# Designing a minibinder against Apatococcus glutathione transferase

The target was glutathione transferase from Apatococcus.

Target sequence: MAGEPTIHYFPIRGRAEPLKLVLTTQGVSFKLHTLGLEEIKDLSNFKFGQAPAYSDDEVEHLVQSNAILRHLGRKYNLYGSSRTENAAVDEAIDGVEDLQLKYVGLIYGGKLADDAKASYWSTHGDPKNKTARNGGAHLGFLASLLSSATNGHIVGSSLTIADVAVWNITDNHLQIFPKEIEGEYPELAQFHKQFASLPAIKSYLNSDLRLGQNNGNGLG

Starting binder sequence: MDFEIFGRDPDLAIELFELMDELFDNQHATGKYNPKNSEKLWDAFIDYSKYGGDKNDVIDLIKKLQ

Computed backbone of the complex, before any changes:
């Protein structure tokens, strides 16, 4: 019998969570293969020594979480309906990755200390910080994608992997900065609420399949 | 942890990450933590590990911040 897709990852949400969210929006059941640290050293199965890896009927141990996300976008037609929309989806995913790299610095470098959180918000979250690069905080750049949103979607009028990527990074930041995001980015907060209310997503988020730990050090 | 950040020389990158983790723990415990220095070190580490940056920028910053 053809197997369900498998996500190979540690028992945390981390970079695997967007993959679970995409599959959930599509009603696709999946398996989680829980990795030990030594397993990612097998470069025949983990080509860059990295996790997550993903397997389905078309790919085996595909690595790079954003490559996997784009594979799912193509497989399930969640990539937009034109070259212009495809490009906007890619733009959004790469923009989310830029913030992801700063987020993990807050988690593992800043350890969520109060002054680390304040500095992070001042730089990457506060829309009024004029000393941030090019007149804005990165959360503000992601929020601006909603200014042309149709039916609550980042790109176009239908669900894409851009919605999943932006939702997940927003959710990670809401766990740390709930009042700040609700106050300064009501459009992101509303987007988050609307996506979370999709019936399959709502069911997933209330299930034991939604792992409680996002990061490997337990913060966040 | 985020294992997608250990792109090049993973054994050294993991070793440097562990030294940074110890450094940051000590700085938080002793009141020496500075968010600007922490972000600079973290960015140098990402540049080294993922984007071909110079490992000595990371090592020198670790030494300075001890």

All structures and outcomes described here were computed from a structural model, so they are plausible predictions that no measurement has confirmed.

## The binder's amino terminus and neighbouring helices

The first trial changed binder methionine 1 to glutamine and phenylalanine 24 to leucine. Met1 had rested against the target's Tyr108, and Phe24, in helix 2, against its Gly109. Predicted affinity decreased relative to the start. Gln1 made a backbone hydrogen bond to Tyr108 and Leu24 still met Gly109, but binder Glu39 lost its hydrogen bond to target His124. Reduced nonpolar packing at either position may have been responsible.

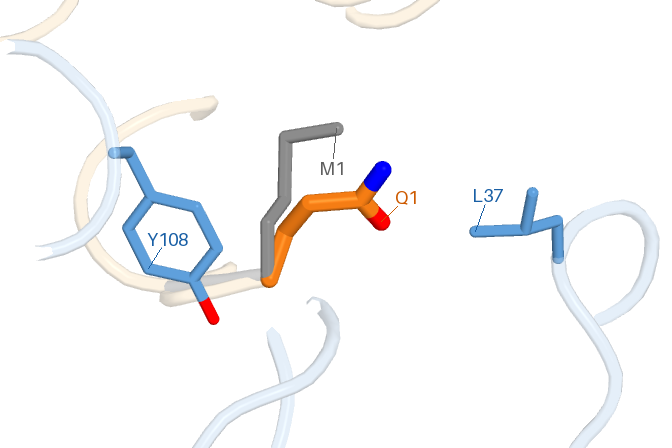
Methionine 1 to glutamine near target Leu37 and Tyr108, with the old side chain gray, the new one orange and target residues blue. These views use one predicted model apiece and draw its polar contacts as dashes; the text goes by what most predictions agree on, which may be fewer bonds.

The second trial, again on the starting design, combined methionine 1 to glutamine, aspartate 2 to glutamate and aspartate 43 to glutamate. Met1 had touched target Tyr108, while Asp2 and Asp43 had formed salt bridges with target Arg15 and Lys102, respectively. These replacements were expected to reduce affinity. Glu2 turned to the target's Tyr9, Ile12 and Tyr108, Gln1 made only glancing contacts, and both bridges disappeared. Glutamate keeps the charge, but its extra length probably suited these pairings poorly.

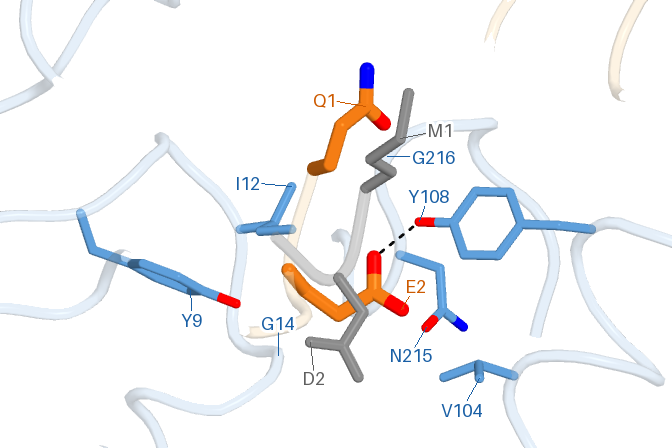
Aspartate 2 to glutamate and methionine 1 to glutamine, with target Tyr9, Ile12, Val104 and Tyr108.

Next came phenylalanine 6 to histidine and aspartate 21 to tyrosine. Phe6, in helix 1, had only brushed the target's Phe48 and Gln50, whereas Asp21, in helix 2, had formed a salt bridge with its Lys111. Predicted affinity fell. The binder could not be placed reliably, so its contacts offered no explanation, although neutral tyrosine could not have preserved that bridge.

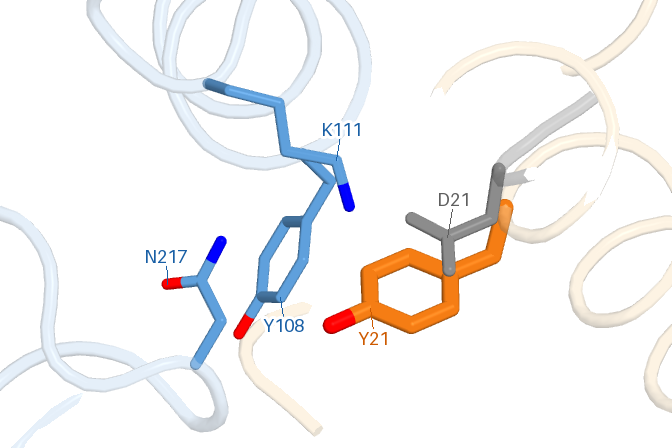
Aspartate 21 to tyrosine, with target Tyr108, Lys111 and Asn217.

The fourth trial changed phenylalanine 3 to leucine, isoleucine 5 to leucine and glutamate 39 to threonine. Phe3 had nestled against the target's hydrophobic Phe10, Leu37 and Ile40, Ile5 had grazed its Leu101, and Glu39 had hydrogen-bonded to its His124. The result was a decrease in predicted affinity. Leu3 kept the same partners, Leu5 remained peripheral, and Thr39 had no lasting contact. The smaller side chain at position 3 or the lost hydrogen bond could have accounted for this.

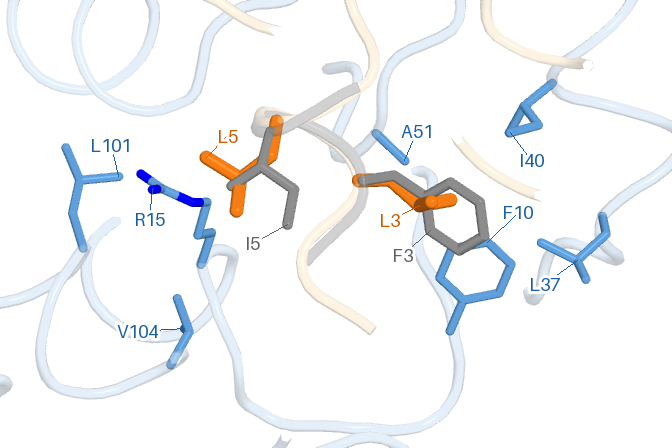
Phenylalanine 3 to leucine and isoleucine 5 to leucine, with target Phe10, Leu37, Ile40, Leu101 and Val104.

## The polar site around target Arg15 and Ser65

The fifth trial paired glutamate 4 to threonine with tryptophan 42 to glutamine. Glu4, in helix 1, had made a salt bridge with target Arg15 and hydrogen bonds to target Ser65 and Gln50. Trp42, in helix 3, had covered the target's Val104, Gly105 and Tyr108 and hydrogen-bonded to its Leu101 backbone. Predicted affinity decreased. Thr4 only skimmed Gln50, and Gln42 retained just Gly105. A polar network and a broad aromatic contact vanished together, so either loss could have mattered.

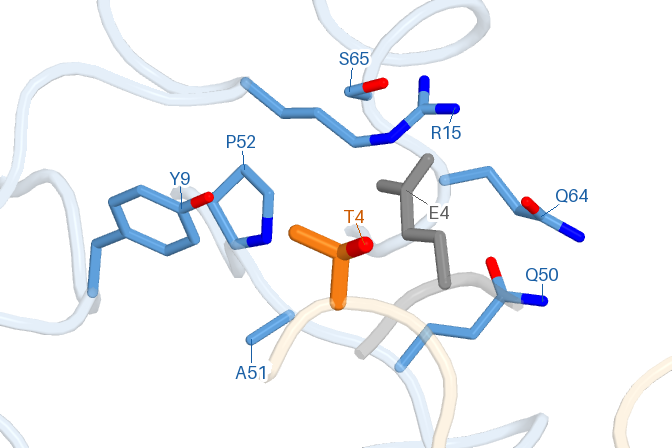
Glutamate 4 to threonine, with target Arg15, Gln50, Gln64 and Ser65.

In the sixth trial, glutamate 4 to phenylalanine altered that same network, and phenylalanine 24 to asparagine altered the residue lying against target Gly109. The pair was expected to reduce affinity. Asn24 still touched Gly109, but Phe4 settled against target Val104, and binder Asp2 also lost its salt bridge to target Arg15. A phenyl ring offers neither the charge nor the hydrogen bonding of a carboxylate, which likely unsettled this region.

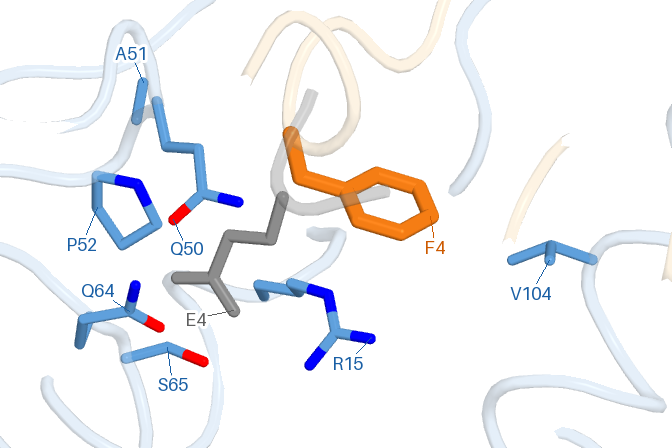
Glutamate 4 to phenylalanine, with target Arg15, Gln64, Ser65 and Val104.

## Helix 3 and the hydrophobic contacts

The seventh trial made three replacements in binder helix 3: glutamate 39 to histidine, isoleucine 46 to phenylalanine and lysine 50 to histidine. Glu39 had bonded to target His124, Ile46 had leaned on target Leu101, and Lys50 had lightly touched target Glu97. Predicted affinity dropped sharply, and no dependable arrangement of the complex emerged. Crowding by the larger Phe46 was one possible cause, but it was not tested alone.

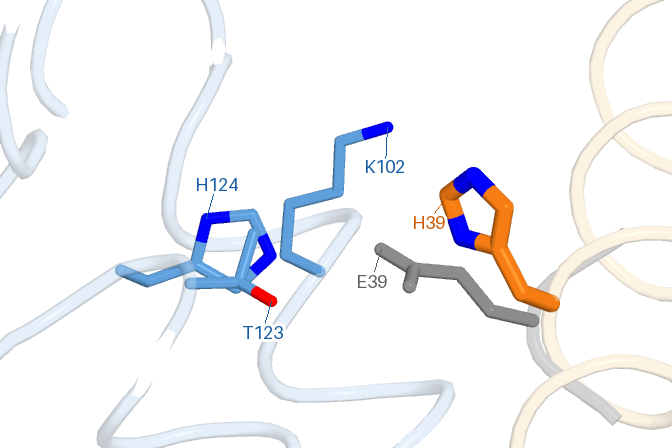
Glutamate 39 to histidine, with target Lys102, Thr123 and His124.

The eighth trial changed phenylalanine 3 to methionine, proline 35 to glutamate and aspartate 43 to serine. Phe3 had occupied the patch around target Phe10, Pro35 had lain against target Asp115 and Ser119, and Asp43 had paired with target Lys102. Affinity was predicted to decrease. Met3 held the patch and Glu35 hydrogen-bonded to Ser119, but the Lys102 bridge disappeared, as did hydrogen bonds from binder Glu39 and Trp42. This suggested a less well seated helix 3.

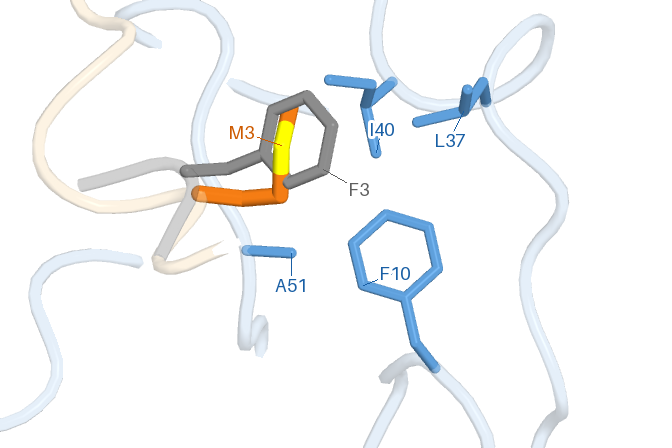
Phenylalanine 3 to methionine, with target Phe10, Leu37, Ile40 and Ala51.

The ninth trial made a single replacement in helix 2, phenylalanine 17 to serine, where the ring had met target Tyr108. Predicted affinity went down. Ser17 made no persistent contact, and a new salt bridge between binder Asp11 and target Lys41 did not compensate. Because the replacement stood alone, it pointed fairly directly to the value of a large nonpolar group beside Tyr108.

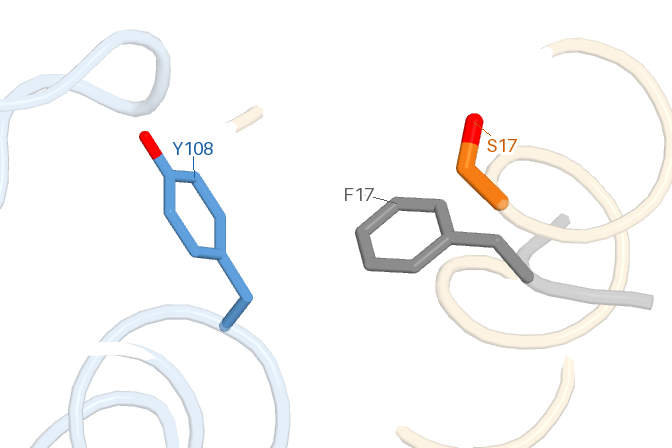
Phenylalanine 17 to serine, with target Tyr108.

## The binder's loops and helix 2

The tenth trial changed two loop residues, aspartate 2 to asparagine and tyrosine 33 to lysine. Asp2 had paired with target Arg15 and touched target Val104, while Tyr33 had spread over the target's Gly110, Asp115 and Ala116. A large decrease in predicted affinity followed, with the binder's position left uncertain. Losing the charge beside Arg15 was a plausible cause, as was losing the aromatic ring.

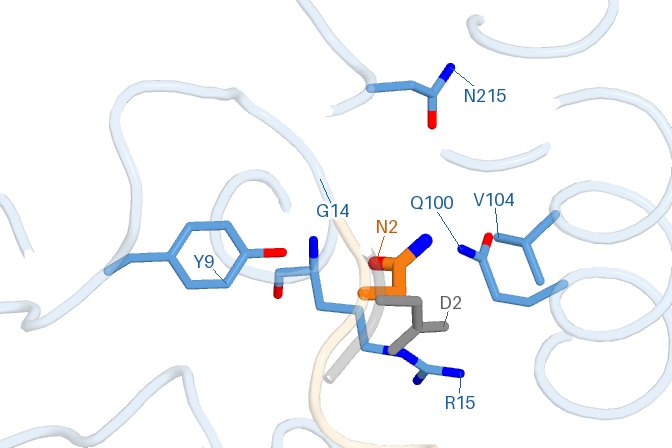
Aspartate 2 to asparagine, with target Tyr9, Arg15, Gln100 and Val104.

The eleventh trial, still on the starting design, changed proline 10 to isoleucine, glutamate 22 to lysine and phenylalanine 24 to tyrosine. Of these helix 2 residues, only Phe24 had a consistent partner, target Gly109. Predicted affinity increased, and all three replacements were carried forward in the best design so far.

Ile10 now reached the target's Ile40 and Lys41, Tyr24 lay against its Gly110 and Lys111, and Lys22 stayed free. Binder Glu4 gained a backbone hydrogen bond with target Ala51, though it also sat near the like-charged target Glu97. Binder Asp25 lost a salt bridge to Lys111, and binder His28 a hydrogen bond to Gly110. The added packing may have outweighed these costs, but no single replacement could be credited.

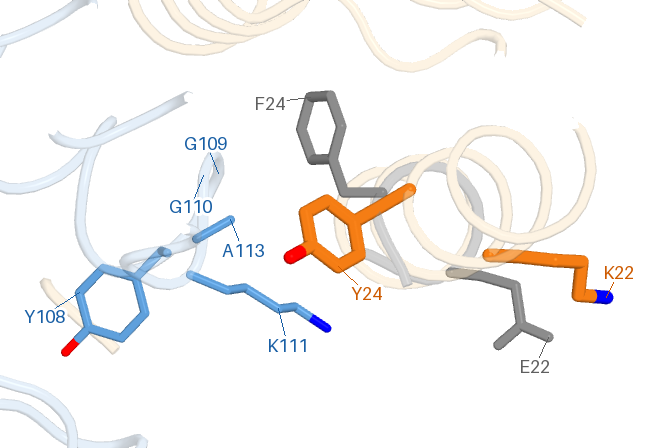
Phenylalanine 24 to tyrosine and glutamate 22 to lysine, with target Gly109, Gly110 and Lys111.

The twelfth trial changed glutamate 15 to lysine, at a helix 2 position with no regular target partner. This was expected to enhance affinity over the best design so far, and it was kept. Lys15 also stayed clear of the target, while binder Glu39 moved its hydrogen bond from target His124 to Ser119. The contacts did not explain the gain, though reducing the binder's excess negative charge may have helped.

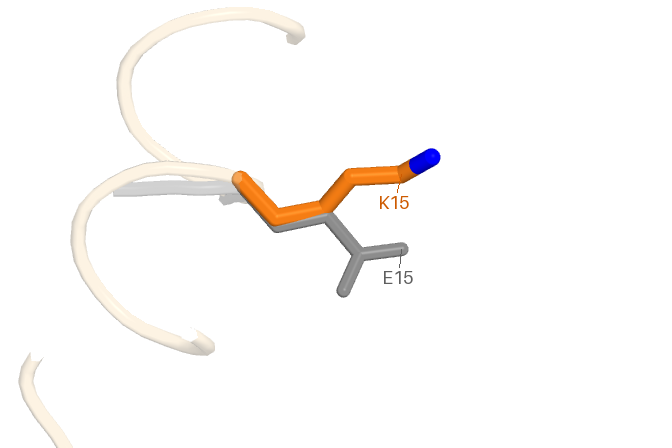
Glutamate 15 to lysine, with no target residue near enough to be drawn.

## Helices 1 and 3 and their surroundings

The thirteenth trial combined glutamate 4 to tyrosine, glycine 7 to methionine and proline 35 to lysine. Glu4 had held the network around target Arg15 and Ser65, Gly7 had just reached target Phe48 and Gly49, and Pro35 had met target Asp115 and Ser119. Predicted affinity decreased greatly, leaving no trustworthy placement. Losing the carboxylate fitted the earlier results at position 4, although added bulk at position 7 or the loss of proline could also have contributed.

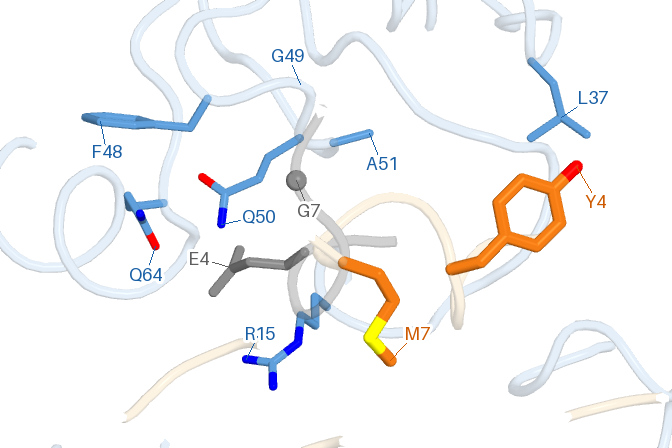
Glutamate 4 to tyrosine and glycine 7 to methionine, laid onto the earlier design's pose, with target Arg15, Phe48, Gly49 and Gln50.

The fourteenth trial changed asparagine 37 to aspartate in helix 3 and lysine 63 to glutamate in helix 4. Neither old residue had engaged the target consistently. Predicted affinity declined, and the pair was dropped. The new residues made no lasting contacts either, but binder Lys36 lost a hydrogen bond to target Thr123, and binder Ile46 parted from target Leu101. The added negative charge may have acted indirectly.

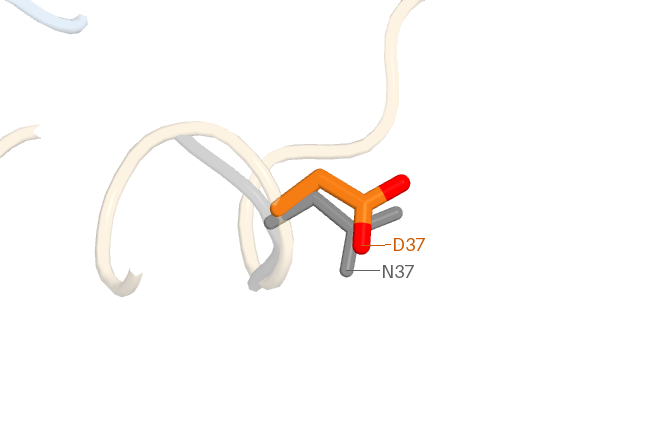
Asparagine 37 to aspartate, with no target residue close enough to show.

The fifteenth trial repeated asparagine 37 to aspartate, now with tyrosine 48 to arginine, another helix 3 position lacking a stable target contact. Predicted affinity rose, making this the best design so far. Both new residues stayed off the interface, yet binder Ile5 and Ile46 gained contact with target Val104, and binder Arg8 formed a backbone hydrogen bond with target Gly49. Binder Phe3 lost touch with target Ile40. Since this trial and the previous one shared Asp37, the accompanying replacements presumably made the difference, and its own effect remained unknown.

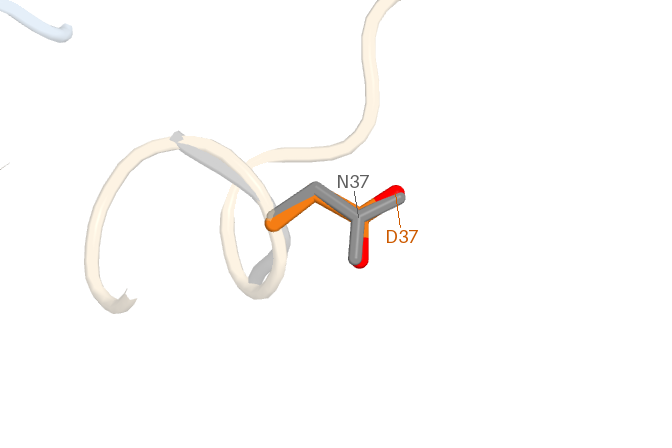
Asparagine 37 to aspartate, with no target residue within drawing range.

The sixteenth trial changed glycine 7 to glutamate and glutamate 39 to glutamine. Gly7 had grazed target Ile40 and Gly49, and Glu39, in this design, had a salt bridge to target Lys102 and a hydrogen bond to target His124. The replacements were expected to reduce affinity severely and were not kept. The complex could not be modelled with confidence. Position 7 may have had little room for a side chain, and glutamine could not have sustained the salt bridge.

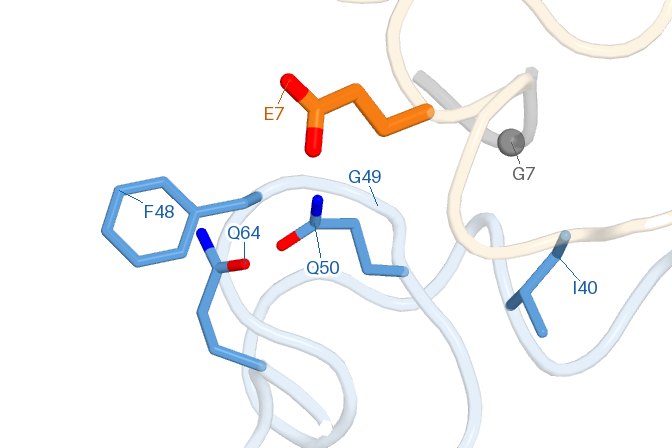
Glycine 7 to glutamate, laid onto the earlier design's pose, with target Ile40, Phe48, Gly49 and Gln50.

## The whole interface

The best design overall came from the fifteenth trial. It carried Ile10, Lys15, Lys22, Tyr24, Asp37 and Arg48, with a confidently modelled interface and a predicted affinity far above that of the start.

Final binder sequence: MDFEIFGRDIDLAIKLFELMDKLYDNQHATGKYNPKDSEKLWDAFIDRSKYGGDKNDVIDLIKKLQ

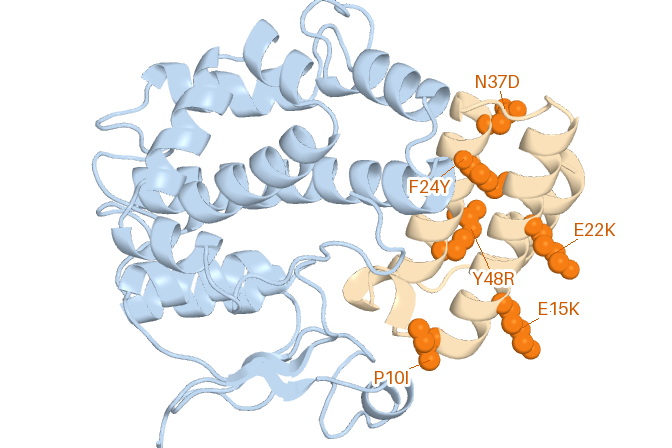
The final complex, with the target pale blue, the binder pale orange and side chains that differ from the start as orange spheres.

The predictions favored a binder that met the target's basic residues with acids: Asp2 and Glu4 at Arg15, Asp21 at Lys111, and Glu39 and Asp43 at Lys102, with Glu4 also hydrogen-bonding to target Ser65. They favored aromatic binder residues on the target's nonpolar surfaces, namely Phe3 at Phe10 and Leu37, and Phe17 and Trp42 at Tyr108. Further packing came from binder Ile10 at target Ile40, Tyr24 at target Gly110, Tyr33 and Pro35 at target Asp115, and Ile46 at target Leu101. Each improvement also included a new basic residue away from the interface.

The predictions argued against neutralizing or lengthening the interface acids, shrinking the contacting aromatic rings, or adding bulk at binder Gly7. Only positions 15 and 17 were changed alone, so the other preferences remained inferences from combined replacements.